The target was a SiaC family regulatory phosphoprotein domain-containing protein from Bacteroidota, and the sequence used may be just one domain of it. Its binding site was a helical surface, part acidic and part hydrophobic, together with neighboring loops.

Target sequence: MSMKSLIIDSTANSPKILFDPDTSSFEISGESRPENASVFYKPVMDWIKELETFFTEQDMPVNSPFIFKFRFEYFNSTSAKFILDFCKKLGRLHSLGHPIVVHWHYEEDDEDMLEVGQEMSRMSKFPFELVREAVG

The binder was an antibody Fv, with the starting sequence: VH: QVQLVQSGAEVKKPGASVKVSCKASGYISSIKSMHWVRQAPGQGLEWMGRIGKKPSYDKYAPRLQDRVTMTRDTSTSTVYMELSSLRSEDTAVYYCARFGPPQFGGTDYWGQGTTVTVSS VL: DVVMTQSPLSLPVTLGQPASISCKSSQSLRNKKNVQLLNWFQQRPGQSPRRLIYEASNRASGVPDRFSGSGSGTDFTLKISRVEAEDVGVYYCMQSVQFPYTFGQGTRLEIK

Predicted structure:
């Protein structure tokens, strides 16, 4: 792939981003309550726009799936706006026939994160794989 | 828009049971966690319990757990609250409520309330 | 159970003036993720309650910006910067940090 990587280390208030086409790793994990959500998510949103361009420039279907893994401990409502916009862009790519897959992870006792994943899938208009993780 | 529509008012004698329904309409096509809250005349709000997506997520207020049962019918998007061994102090307006997750702006939805009157 | 204590219980206010309601809990409302699980509800006469504030300080969607919440731990405040006629009703705080969820006694806001 000719896509650039986006790698951002986590902080106490912002998630880890690991979008690495060379290893086929696409993951967001941790907590998201950055002081300025639009500043934090700008490079993330720029990266997904580049992905849209990447798929537009391909003459042949890509055979291998792009599996995006969401492993949030927590995120606030301002982060949720950006995460939803990102997932909507993935949904558009999926509706065009590109091999986009979302794995939405939640701990088995976290009913809220499960519900958030279901709503993100509905609003993005494509199915997520809801991945339950055991606690302890 | 999402609405929670409850069954109509009930008049019951002490010792009877009452079953109140709460049907979700609008875009909520599957039952999420649902709470029941009651309000006696002129009094404040009392949380009764939560029915979760699975029975293992259900929680009941300890004061009521021996007398309250909550069930769901996913085919009709309806939850039920049944309170047995009714007493005069159970006279109240009973509300169902959905407390939406904070990630989506903390929106909540409440039924219109069901008046239950327990009198001899 | 976590005991929630509101003050005042009755709050007459002149239109256009600020209002402030206190809520105190018998134990910390902070969860393991450092989130303050304190909610504020409004119940207008003859209506079902609606949530105004979640997580102590976040306005729920559609709630006017004249409503604000603050506080942490065991001491919380709801403020209305300029009271309007439609703000008449009873205001309740509620903790959602542990079961059973518990409400304060309510504060009746009236226009004098």

All structures and binding outcomes here were predicted by computer, not measured. Numbering runs sequentially along each chain rather than by an antibody scheme, and binder residues are marked heavy or light.

Initially, heavy P101, Q103 and F104 in CDR-H3 gathered around target V116. CDR-H2 lay near target E111, and the light chain met the loop carrying target Y74. Each step was built on and compared with the current lead, the best design up to that point.

## Step 1: CDR-H1 and CDR-L1

Heavy S33→T / light K33→R was predicted to be harmful, so the starting design remained the current lead. Heavy S33 had only grazed target E111, whereas threonine formed a hydrogen bond to it. On the light chain, arginine kept the lysine's salt bridge to target E73 and rested against target E31, but a backbone hydrogen bond to target R33 disappeared. That loss may have outweighed the gains, though neither mutation was tested alone.

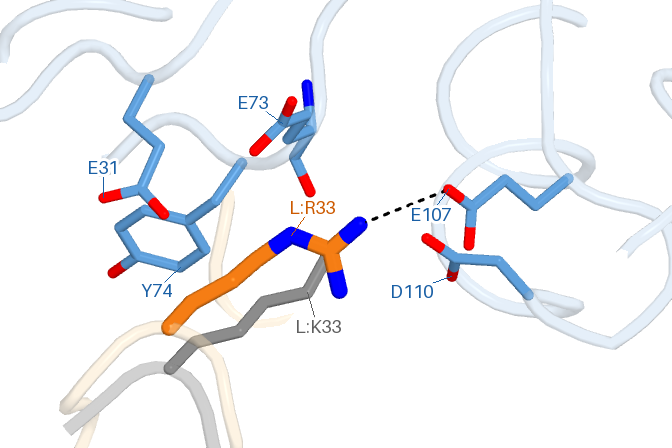
Light K33→R near target E31, E73, Y74, E107 and D110, with the old side chain gray, the new one orange and target residues blue. Throughout, dashed lines are the polar contacts of just the one model drawn; the text goes by what most predictions agree on, which may be fewer bonds.

## Step 2: CDR-H1 and CDR-H2

Heavy S33→R / heavy Y57→R had a positive predicted effect, and the pair was carried forward. Heavy R33 lay along target E111 and formed salt bridges with target D112 and E115. At heavy 57, a salt bridge to target E111 replaced the tyrosine's packing there and its hydrogen bond to the target E108 backbone.

Elsewhere, heavy P101 and P102 settled against target D112, and light K32 paired with target D109. Heavy K53 lost a backbone hydrogen bond to target E111, while heavy K54 no longer sat near the like charge of target R132. Long, positive side chains plausibly suited this cluster of carboxylates, but the credit belonged to the two mutations jointly.

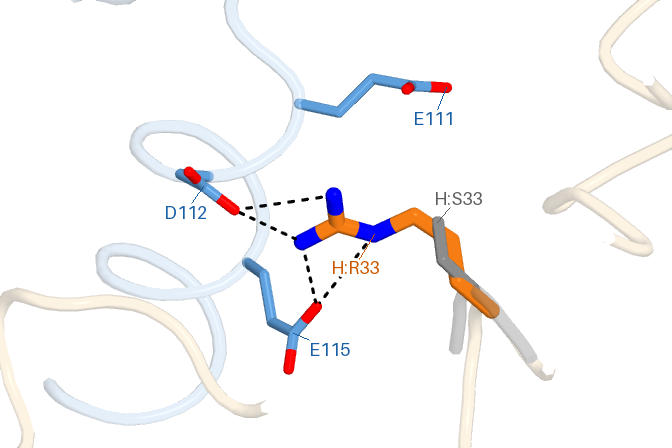
Heavy S33→R with target E111, D112 and E115.

## Step 3: CDR-H3 and CDR-L2

With heavy Q103→G / light E55→Y, the design was expected to be a much weaker binder and was set aside. In the current lead, heavy Q103 rested against target F75 and V116, and light E55 hydrogen-bonded to target Y74. The variant could not be placed reliably, so its contacts were unknown. Glycine removes a side chain and loosens the backbone, while tyrosine puts a bulky ring in place of a carboxylate; either could have contributed.

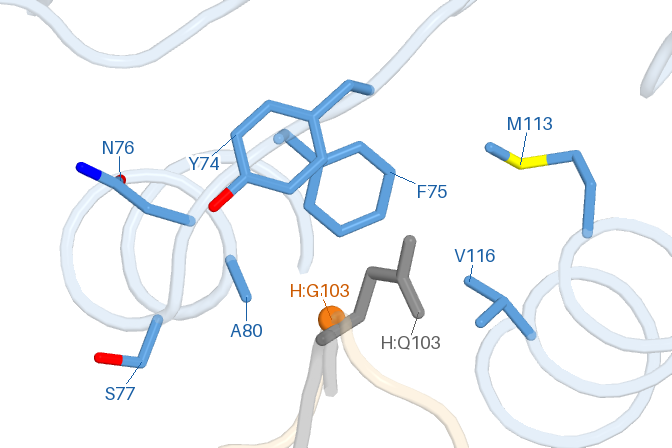
Heavy Q103→G among target residues including Y74, F75, M113 and V116.

## Step 4: Heavy position 103

The predicted effect of heavy Q103→M was strongly negative, and glutamine stayed. Methionine preserved the contacts with target F75 and V116 and added target D112 and M113, so packing did not explain the result. Perhaps the polar amide mattered: it can make hydrogen bonds that methionine cannot match, and in the starting design it had bonded to the target F75 backbone.

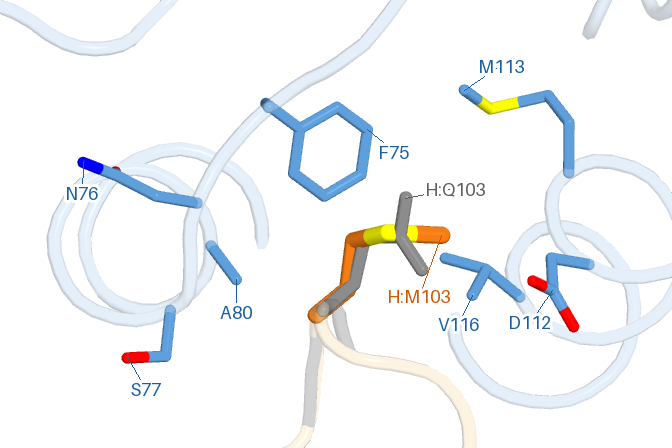
Heavy Q103→M with nearby target residues including F75, D112, M113 and V116.

## Step 5: Heavy position 102

Heavy P102→V was predicted to be harmful and was dropped. Proline had sat against target D112, whereas valine only brushed target S77. Heavy R98 gained a salt bridge to target E119, but heavy P101 lost its contact with target D112, and light K33 lost a salt bridge to target E107. Because proline restricts the backbone, these scattered changes suggested that it had helped set how CDR-H3 met the target.

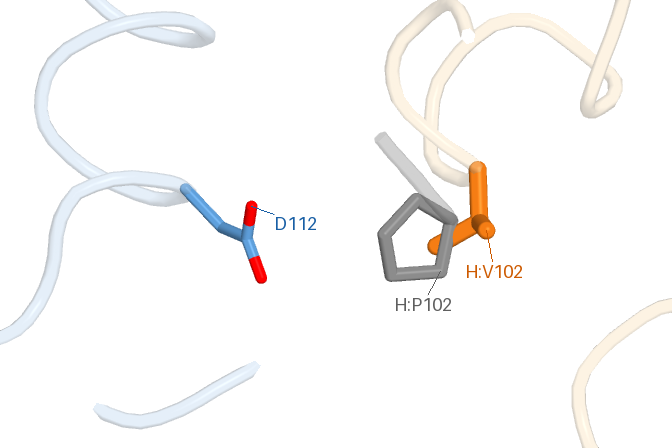
Heavy P102→V beside target D112.

## Step 6: Light position 55

Light E55→F was expected to give a far weaker binder, leaving the current lead unchanged. Phenylalanine still touched target Y74 but could not reproduce the glutamate's hydrogen bond. Added packing between heavy R33 and target D112 did not compensate. The target tyrosine therefore seemed to need a polar partner more than a second aromatic ring.

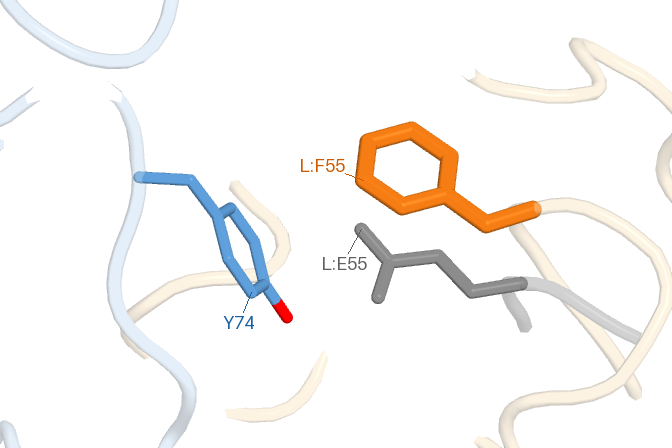
Light E55→F beside target Y74.

## Step 7: Heavy position 101

For heavy P101→A, the predicted effect was sharply negative, and the mutation was discarded. The proline ring had nestled against target D112, E115 and V116, while the alanine variant yielded no dependable bound structure. Alanine offers less surface and more backbone freedom, and either might have unsettled this central contact.

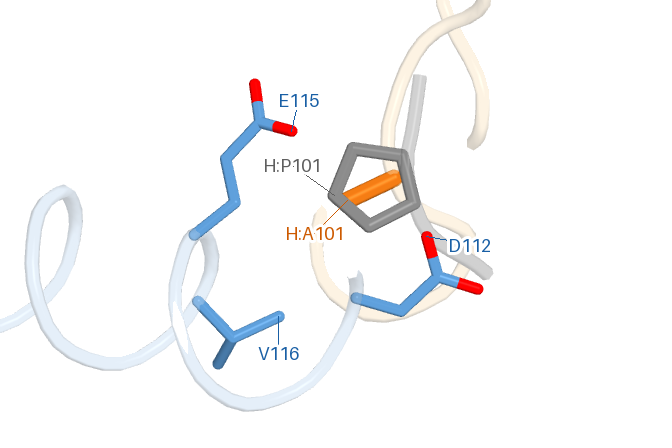
Heavy P101→A with target D112, E115 and V116.

## Step 8: Heavy position 103

Heavy Q103→L was predicted to be very harmful and was not kept. Whether leucine retained the glutamine's contacts with target F75 and V116 was unclear, because the modelled complex was uncertain. Like methionine, leucine is roughly glutamine's size but lacks its amide, which supported the inference that hydrophobic bulk alone was insufficient here.

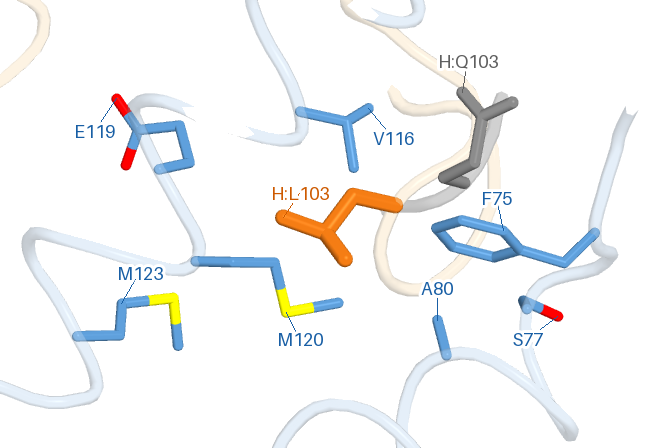
Heavy Q103→L among target residues including F75, V116, M120 and M123.

## Step 9: Neighbors in CDR-H3

Heavy P102→R / heavy Q103→Y was expected to make a much weaker binder, so the current lead stood. The original residues had touched target D112, F75 and V116; their replacements could not be located with confidence. Arginine might seem a natural partner for target D112, but this pair removed both the proline's constraint and the glutamine's amide, and added bulk that may not have fitted.

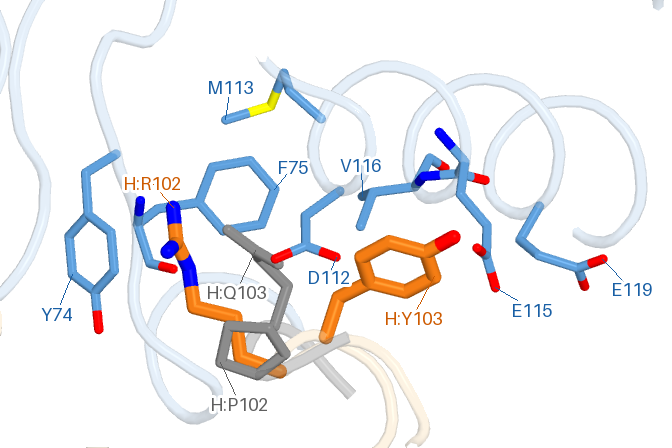
Heavy P102→R / heavy Q103→Y laid onto the earlier design's pose, near target residues including F75, D112 and V116.

## Step 10: CDR-H3 and the light framework

A large negative effect was predicted for heavy R98→L / light Y54→W, and neither mutation was retained. Heavy R98 had formed a salt bridge with target E115, while light Y54 had only skimmed target S77. No trustworthy arrangement emerged for the variant. Losing the charge pair was a plausible cause, but the larger tryptophan could also have interfered.

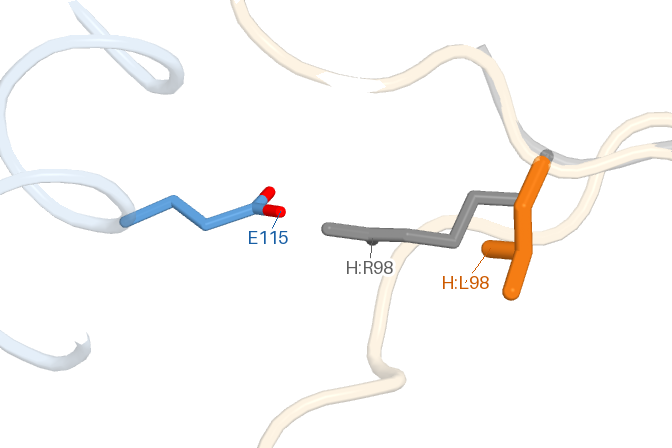
Heavy R98→L laid onto the earlier design's pose, beside target E115.

## Step 11: Heavy position 54

Heavy K54→D was predicted to be helpful and became part of the current lead. Neither side chain at this CDR-H2 position made a lasting target contact, so direct interactions did not explain the gain. Reversing the charge may have altered longer-range electrostatics or the loop's preferred shape.

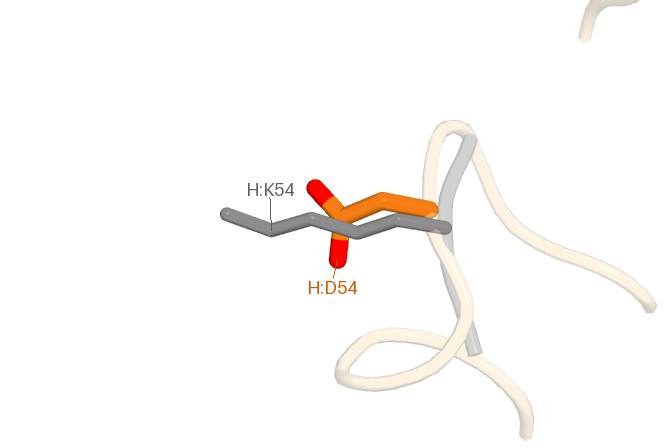
Heavy K54→D, with no target residue close enough to be drawn.

## Step 12: CDR-H2 and CDR-L1

The variant with heavy K53→Q / light R30→L was expected to be a stronger binder, and it became the current lead. Glutamine kept the lysine's contact with target L114 and added a hydrogen bond to target Q118. Light position 30 had no persistent target contact before or after. Amides pair well with one another, making the new bond a reasonable explanation, although a contribution from the light mutation could not be excluded.

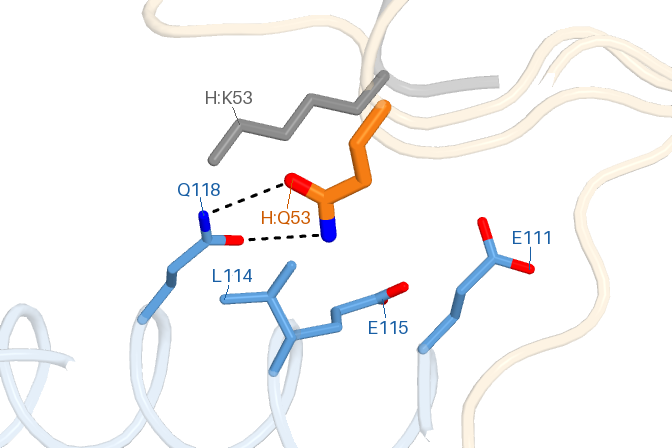
Heavy K53→Q with target E111, L114, E115 and Q118.

## Step 13: Light position 34

Light N34→G was predicted to be harmless, with no clear benefit, and was not carried forward. Asparagine had made glancing contact with target R33, and glycine made no consistent contact at all. That marginal interaction apparently contributed little.

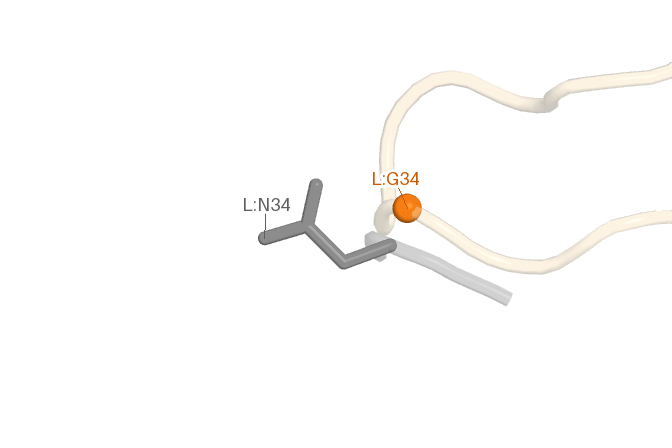
Light N34→G, with no target residue within drawing distance.

## Step 14: CDR-L1 and the light framework

The predicted effect of light N34→F / light Y54→F was about neutral, and the current lead was unchanged. The original residues had lightly touched target R33 and S77, respectively, and neither phenylalanine engaged the target steadily. Both positions seemed peripheral to the interface.

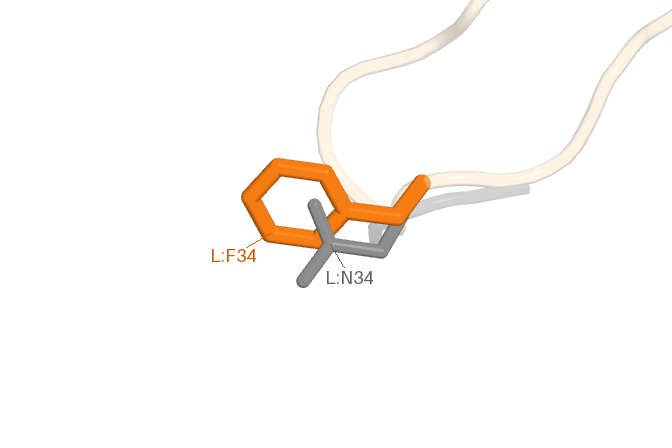
Light N34→F, with no target residue near enough to show.

## The final design and what the predictions favored

The best design came from step 12 and carried heavy S33→R / heavy K53→Q / heavy K54→D / heavy Y57→R / light R30→L. It was expected to be a far stronger binder than the start, and its interface was modelled with confidence.

Final sequence: VH: QVQLVQSGAEVKKPGASVKVSCKASGYISSIKRMHWVRQAPGQGLEWMGRIGQDPSRDKYAPRLQDRVTMTRDTSTSTVYMELSSLRSEDTAVYYCARFGPPQFGGTDYWGQGTTVTVSS VL: DVVMTQSPLSLPVTLGQPASISCKSSQSLLNKKNVQLLNWFQQRPGQSPRRLIYEASNRASGVPDRFSGSGSGTDFTLKISRVEAEDVGVYYCMQSVQFPYTFGQGTRLEIK

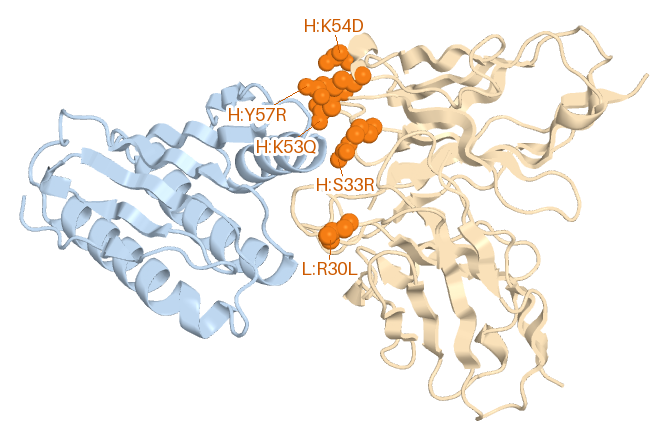
The whole final complex, with the target pale blue, the binder pale orange and side chains that differ from the start as orange spheres.

The predictions favored positive side chains facing the target's acidic stretch. In the final complex, heavy R33, R50 and R98 formed salt bridges across target E111, D112 and E115, and light K32 and K33 did so across target E107, D109 and D110. Heavy R57 now hydrogen-bonded to the target E108 backbone. Positive charge was not favored everywhere, however: the best design had aspartate at heavy 54 and a neutral amide at heavy 53, facing target Q118.

At the center, the preferred residues were prolines at heavy 101 and 102 and glutamine at heavy 103, hydrogen-bonded to the target F75 backbone. Heavy F104, never varied, covered target V116, M120 and M123 with its aromatic ring, and light E55 supplied a hydrogen-bond acceptor for target Y74. The predictions argued against replacing either proline, or trading the polar groups at heavy 103 and light 55 for hydrophobic ones, even where packing was preserved or extended.